User: What is the target, and what binder do we start from?

Expert: The target is a DUF6504 domain-containing protein from a Microbacteriaceae bacterium, possibly just one domain of it.

User: These are the sequences.

Target: MGRIDEAVAVLVDHEGAPTLFRWREKDYQVSSRPVRWFARAEWWAGERAHRGIGSGVLEVEMWRFLATADGSKTSFELLHNSAANSWKLLRRFE

Starting 91-residue minibinder: DEEERRRRLFAGLKSNARFLIEEIERKGMSARMIKKIFKQMRREFKNKDRKMAKIIEKYARKFMKAKSNSEMVKVVKRFLAEVEEEERKSQ

Backbone model:
């Protein structure tokens, strides 16, 4: 299971669910109903934070779905940071 | 609730507009695909908020008339700016 951790550009529907993303010059059309959950962000402690304050645990929005490019369906897992309006591809499943 | 739903609409429209700007500038997708994506965005968002529906349709008409990547980028950037302005008014 390889970890990828690459920024990707993502198109969403009105509920914020991914409908298409572009990764390494290919367009992946979402072809299943995406599943969303929230996970704790383990990576931010000690960063620049400057957070100085309490803090909490930062929760990030995770998505998993099947997507198709070039006729092949693959399952992908994305992370969405809504404060930064950014997306990362975390995993690709064979 | 309604406020959260509207925040998601703003966030989604801004995210999709930035997607389009990036793809048009990179020339990574054909103009046909870019227009298809805009039509999909219009369908997904247009009946979810009255003010946003008017903004979406205004810029959809302009976008479908654009004849070059440069024109398309200008239209989407103006769309994004108007969405951002409407978001500020809602706060």
């Amino acid at each position: 299971m390889g970890r990828i951790d690459e920024a990707v550009a993502v198109l969403v529907d009105h509920e914020g669910a991914p409908t298409l993303f572009r990764w390494r010059e290919k367009d992946y059309q979402v072809s299943s109903r995406p599943v969303r959950w929230f996970a704790r962000a383990e990576w931010w402690a000690g960063e620049r934070a400057h957070r100085g304050i309490g803090s909490g645990v930062l929760e990030v929005e995770m998505w998993r779905f099947l997507a198709t490019a070039d006729g092949s369906k693959t399952s992908f897992e994305l992370l969405h940071n809504s404060a930064a309006n950014s997306w990362k591809l975390l995993r690709r499943f064979e | 609730d309604e406020e959260e739903r509207r925040r998601r609409l703003f966030a989604g429209l801004k995210s999709n507009a930035r997607f389009l700007i990036e793809e048009i500038e990179r020339k990574g997708m054909s103009a046909r695909m870019i227009k298809k994506i805009f039509k999909q965005m219009r369908r997904e968002f247009k009946n979810k908020d009255r003010k946003m529906a008017k903004i979406i349709e205004k810029y959809a008409r302009k976008f479908m008339k654009a004849k070059s990547n440069s024109e398309m980028v200008k239209v989407v950037k103006r769309f994004l700016a108007e969405v951002e302005e409407e978001e500020r008014k809602s706060q």

Where is the site?

Expert: It centres on the target's strand from Ala9 to Val12 and the following loop, with Arg22, Asn85 and Trp87 nearby. All structures and binding effects here are computed, not measured.

User: What does changing the binder's arginine 18 to histidine do?

Expert: The prediction is about level, so the starting design remains the current lead. Arg18, in the first helix, only grazes the target's Asn85, and histidine finds no lasting partner, so little seems to be lost.

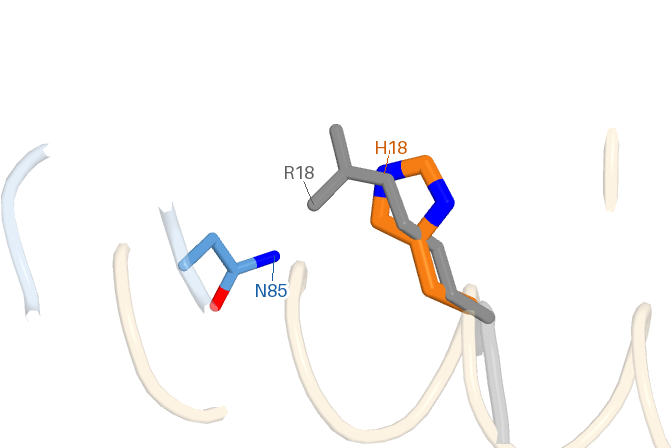
Arginine 18 to histidine by the target's Asn85, with the old side chain gray, the new orange and target residues blue. Throughout, dashed lines are the polar contacts of just the one model drawn; the text counts only contacts that most of the models share.

User: And lysine 48 to arginine?

Expert: It ties by the score and is not kept. Both long, positive side chains lie against the target's His14 from this binder loop, apparently doing the same job.

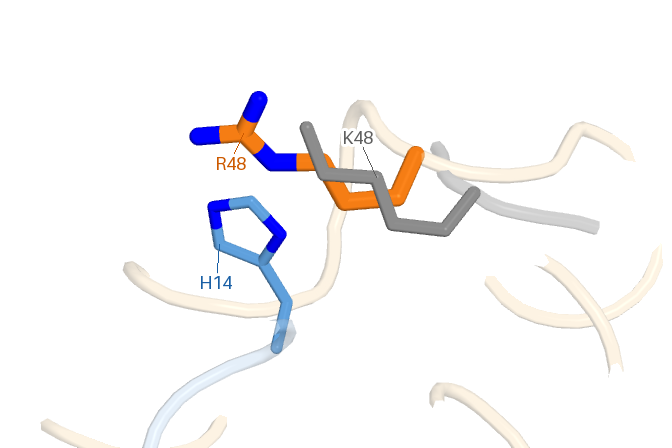
Lysine 48 to arginine, with the target's His14.

User: What about phenylalanine 45 to glutamate?

Expert: That comes out far behind in the prediction. From the second helix, Phe45 rests against the target's Asp13 and His14, whereas glutamate only skims His14. The binder's Glu44 gains a hydrogen bond to the His14 backbone, but the nonpolar ring probably matters more.

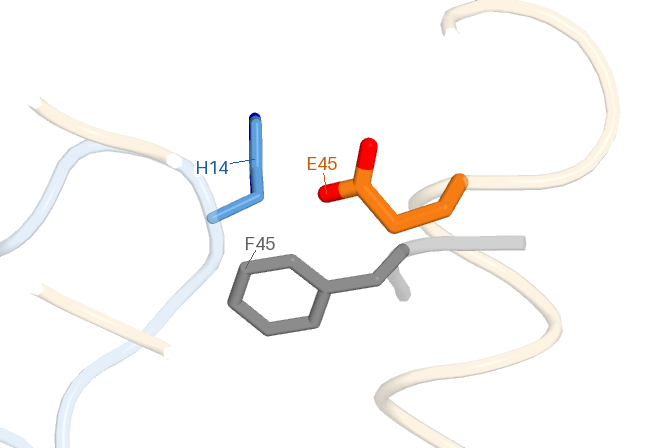
Phenylalanine 45 to glutamate by the target's His14, with the old binder laid onto the new pose.

User: How does serine 15 to lysine fare?

Expert: It underperforms badly in silico. Ser15, in the first helix, lightly contacts the target's Val10 and Asn85. With lysine, the binder cannot be placed reliably, perhaps because a long side chain has no room there.

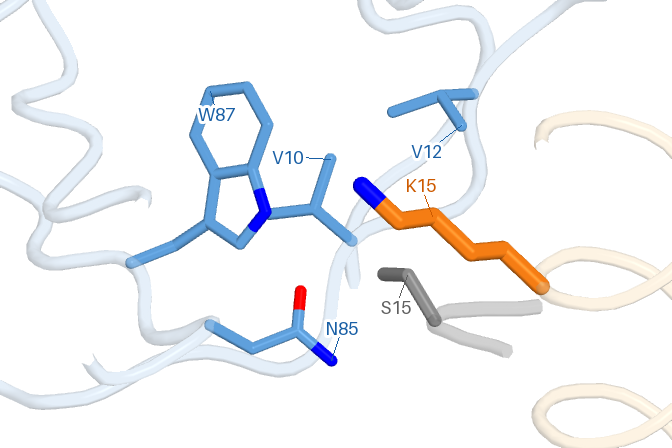
Serine 15 to lysine, with the target's Val10, Val12, Asn85 and Trp87.

User: And methionine 29 to proline?

Expert: This replacement comes out ahead in the prediction and becomes the current lead. Met29, in a loop, leans on the target's Arg22. Proline gives up that contact, and the binder's Gly28 loses its backbone hydrogen bond to Arg22.

However, the binder's Ser15 gains hydrogen bonds to the target's Val10 backbone and Trp87, and its Arg18 gains one to the Asn85 backbone. Binder Glu44 also no longer crowds the target's similarly negative Asp13. Proline restricts the backbone, which may seat the helices better.

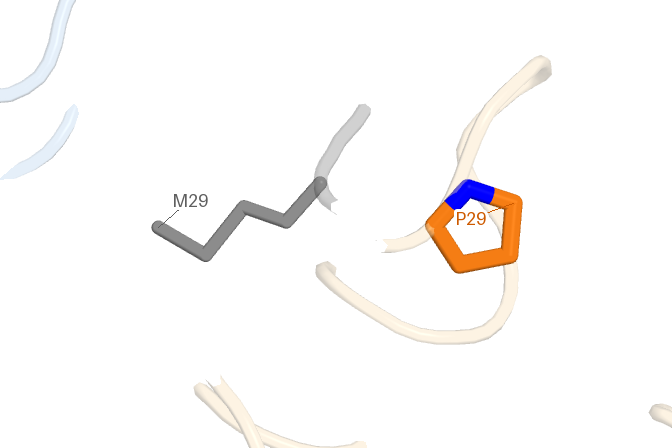
Proline in place of methionine 29, with the old binder laid onto the new pose and no target residue near enough to draw.

User: What happens with glutamate 22 to phenylalanine?

Expert: It is far inferior by the score, so the proline design stands. The binder's Glu22, in the first helix, just brushes the target's Ala9, while the ring settles against Ala9 and Arg22. The added contact does not explain the drop.

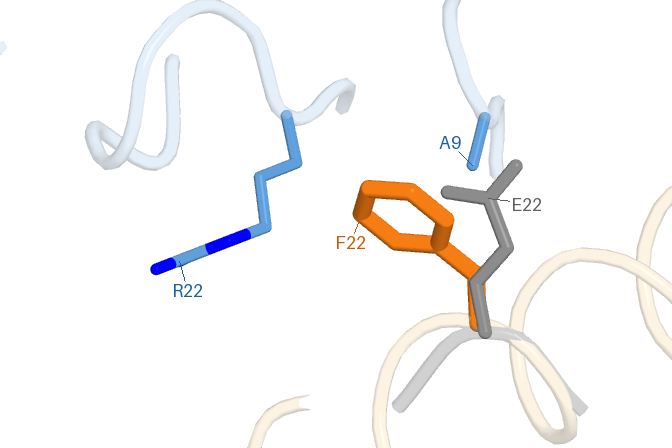
Glutamate 22 to phenylalanine, with the target's Ala9 and Arg22.

User: What about aspartate 49 to asparagine?

Expert: It outperforms the current lead in silico and is carried forward alongside Pro29. Neither residue at this loop position holds a contact with the target, and the binder's Arg18 loses its bond to the target's Asn85. The replacement removes a negative charge, but the contacts leave the gain unexplained.

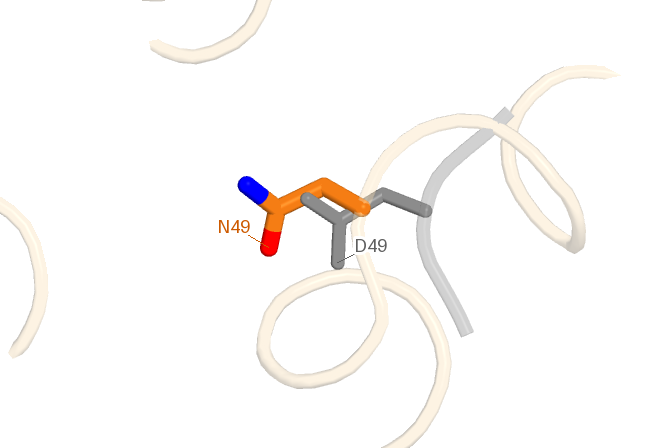
Aspartate 49 to asparagine, with no target residue near enough to draw.

User: And phenylalanine 19 to serine?

Expert: The prediction puts it far behind. Phe19, in the first helix, nestles against the target's Ala9, Val10, Leu11, Leu20 and Arg22. Serine offers only a hydrogen bond to the Val10 backbone. The binder repositions and makes contacts elsewhere, but its Lys14 and Ser15 lose their bonds to the target. This largely nonpolar patch seems to need a broad ring.

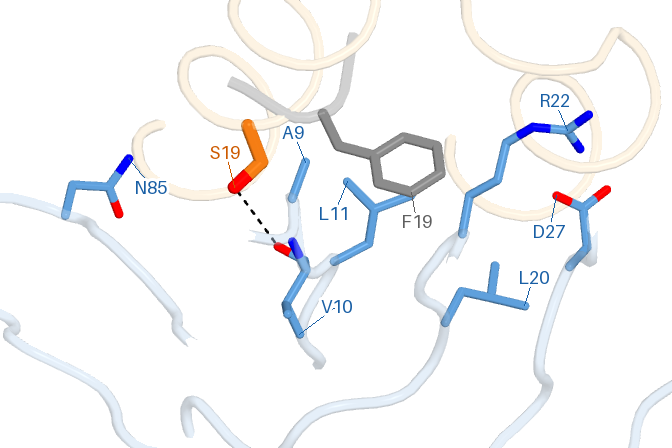
Phenylalanine 19 to serine, with target residues including Ala9, Val10, Leu11, Leu20 and Arg22.

User: How about methionine 33 to phenylalanine?

Expert: That is inferior by the score. Met33, in the second helix, grazes the target's Leu20, Arg22 and Asp27, and the ring presses on Leu20. But binder Phe19 exchanges the target's Arg22 for Phe21, binder Glu23 nears the target's negative Asp27, and binder Lys14 loses its bond to Asn85. The rigid ring may disturb its neighbours' fit.

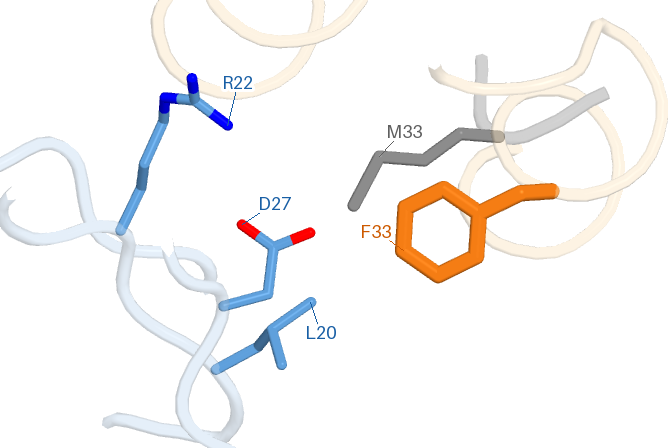
Methionine 33 to phenylalanine, with the target's Leu20, Arg22 and Asp27.

User: What does glutamate 22 to phenylalanine do now that Asn49 is present?

Expert: It again underperforms heavily in silico. The ring firms up the light contact with the target's Ala9, but the binder's Leu9 leaves the target's His14, and its Lys14 and Ser15 lose backbone bonds to Asn85. In both backgrounds, added bulk or lost charge may be the cost.

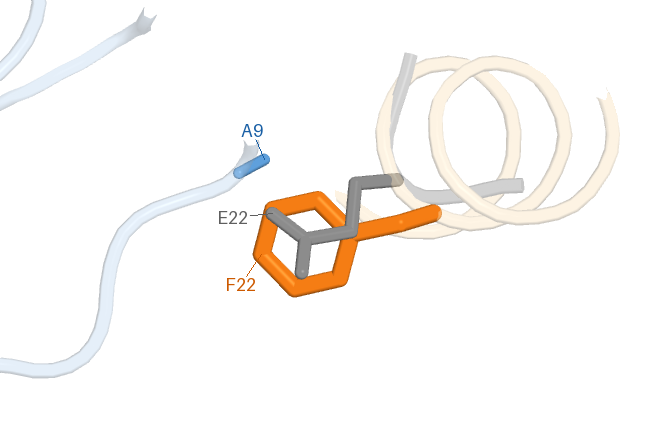
Glutamate 22 to phenylalanine, with the target's Ala9.

User: And phenylalanine 45 to tyrosine?

Expert: Tyrosine comes out far behind in the prediction. Close contact with the target's His14 dwindles, and the binder's Leu9, Lys14 and Ser15 suffer the same losses as in the previous round. Together with glutamate, this suggests the spot disfavors polar groups, even a hydroxyl.

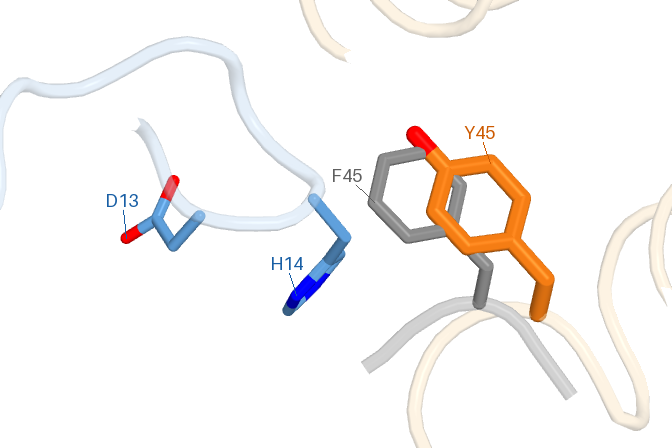
Phenylalanine 45 to tyrosine, with the target's Asp13 and His14.

User: What about arginine 8 to leucine?

Expert: By the score, it is much inferior. Arg8, in the first helix, sits near the target's likewise positive Arg36, while leucine skims Glu15, Arg36 and Glu61. Removing repulsion ought to help, and binder Glu44 gains contact with the target's His14, so the contacts offer no clear explanation.

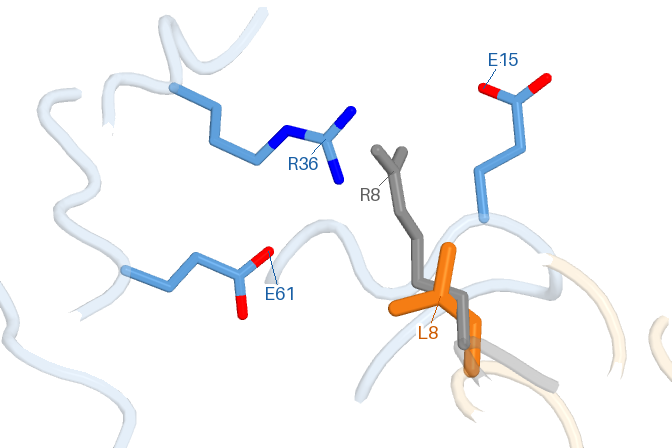
Arginine 8 to leucine, with the target's Glu15, Arg36 and Glu61.

User: And glutamate 44 to lysine?

Expert: It underperforms by a wide margin in silico. Glu44, in the second helix, lies against the target's Asp13 and hydrogen bonds to His14, including its backbone. Lysine hardly reaches either. Although its charge complements Asp13, it cannot accept hydrogen bonds, which likely counts for more.

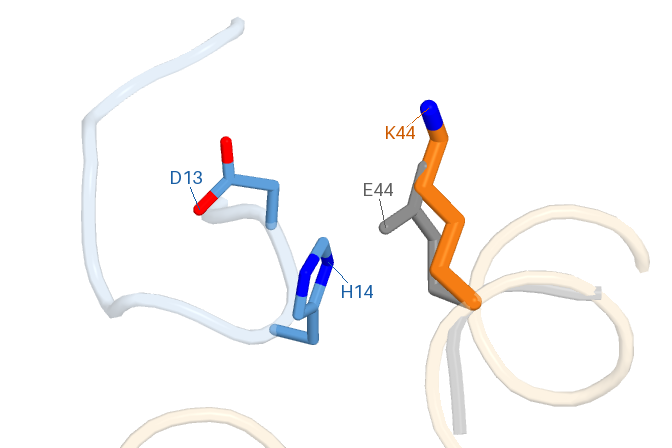
Glutamate 44 to lysine, with the target's Asp13 and His14.

User: How does asparagine 16 to phenylalanine fare?

Expert: It falls far behind in the prediction. Asn16, in the first helix, rests on the target's Leu11 and hydrogen bonds to the Val12 backbone. Phenylalanine leaves no dependable binding arrangement, plausibly because it is bulky and cannot form that bond.

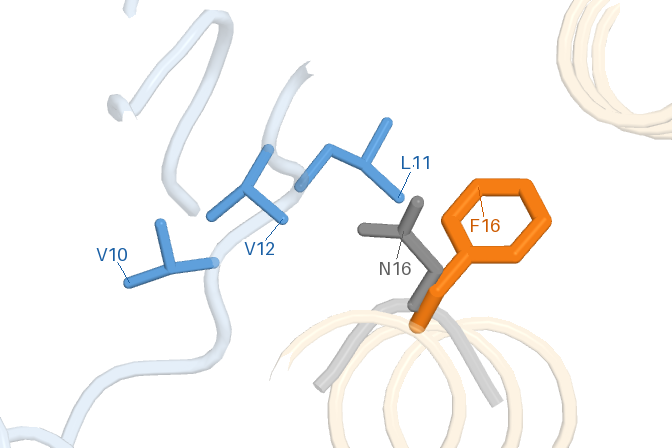
Asparagine 16 to phenylalanine by the target's Val10, Leu11 and Val12, with the variant laid onto the earlier design's pose.

User: What about phenylalanine 19 to leucine?

Expert: Leucine is greatly inferior by the score. Where the ring spans the patch around the target's Leu11, leucine leaves the binder's placement uncertain. Taken with serine, this suggests that ring size and shape matter beyond being nonpolar.

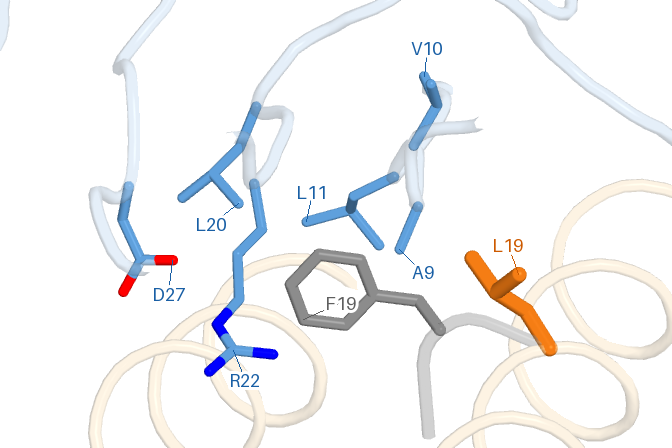
Phenylalanine 19 to leucine, with target residues including Ala9, Val10, Leu11, Leu20 and Arg22.

User: And lysine 48 to asparagine?

Expert: It underperforms severely in silico. Asparagine scarcely meets the target's His14, which lysine lies against, although binder Arg18 regains its bond to the target's Asn85. Since arginine was tolerated earlier, length or positive charge probably matters.

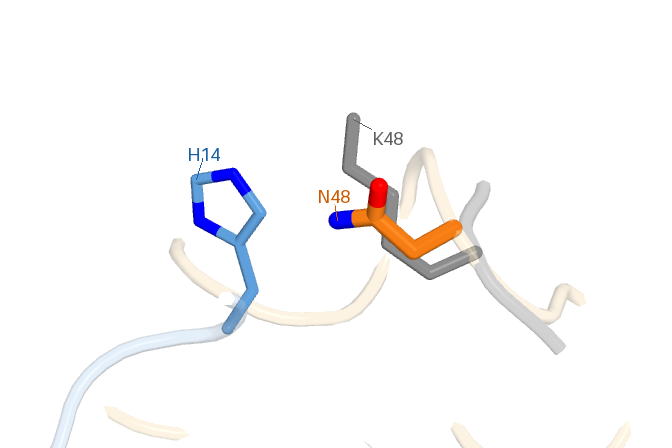
Lysine 48 to asparagine, with the target's His14.

User: Which design is best overall?

Expert: The one combining methionine 29 to proline with aspartate 49 to asparagine. It comes out far ahead of the start in the prediction, with a confidently modelled interface.

Its sequence: DEEERRRRLFAGLKSNARFLIEEIERKGPSARMIKKIFKQMRREFKNKNRKMAKIIEKYARKFMKAKSNSEMVKVVKRFLAEVEEEERKSQ

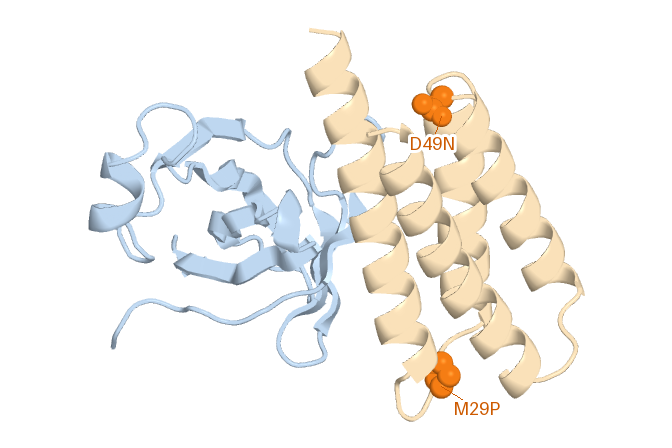
The whole final complex, with the target pale blue, the binder pale orange and side chains differing from the start as orange spheres.

User: So what does this target want from a binder?

Expert: Along the target's strand, the predictions favor phenylalanine at binder position 19 and small hydrogen-bonding side chains at 15 and 16. Around the target's His14, they favor a hydrogen-bond acceptor at binder position 44, phenylalanine at 45 and a long, positive side chain at 48. The binder's Leu9 and Ile37 add nonpolar contact, and its Glu23 and Arg26 form salt bridges with the target's Arg22 and Glu25 respectively, though these four go untested. Pro29 and Asn49 appear to help indirectly.

The predictions disfavor, on the binder, bulk at 15 or 16, phenylalanine at 22 or 33, smaller residues at 19 or 48, polar groups at 45, lysine at 44 and leucine at 8.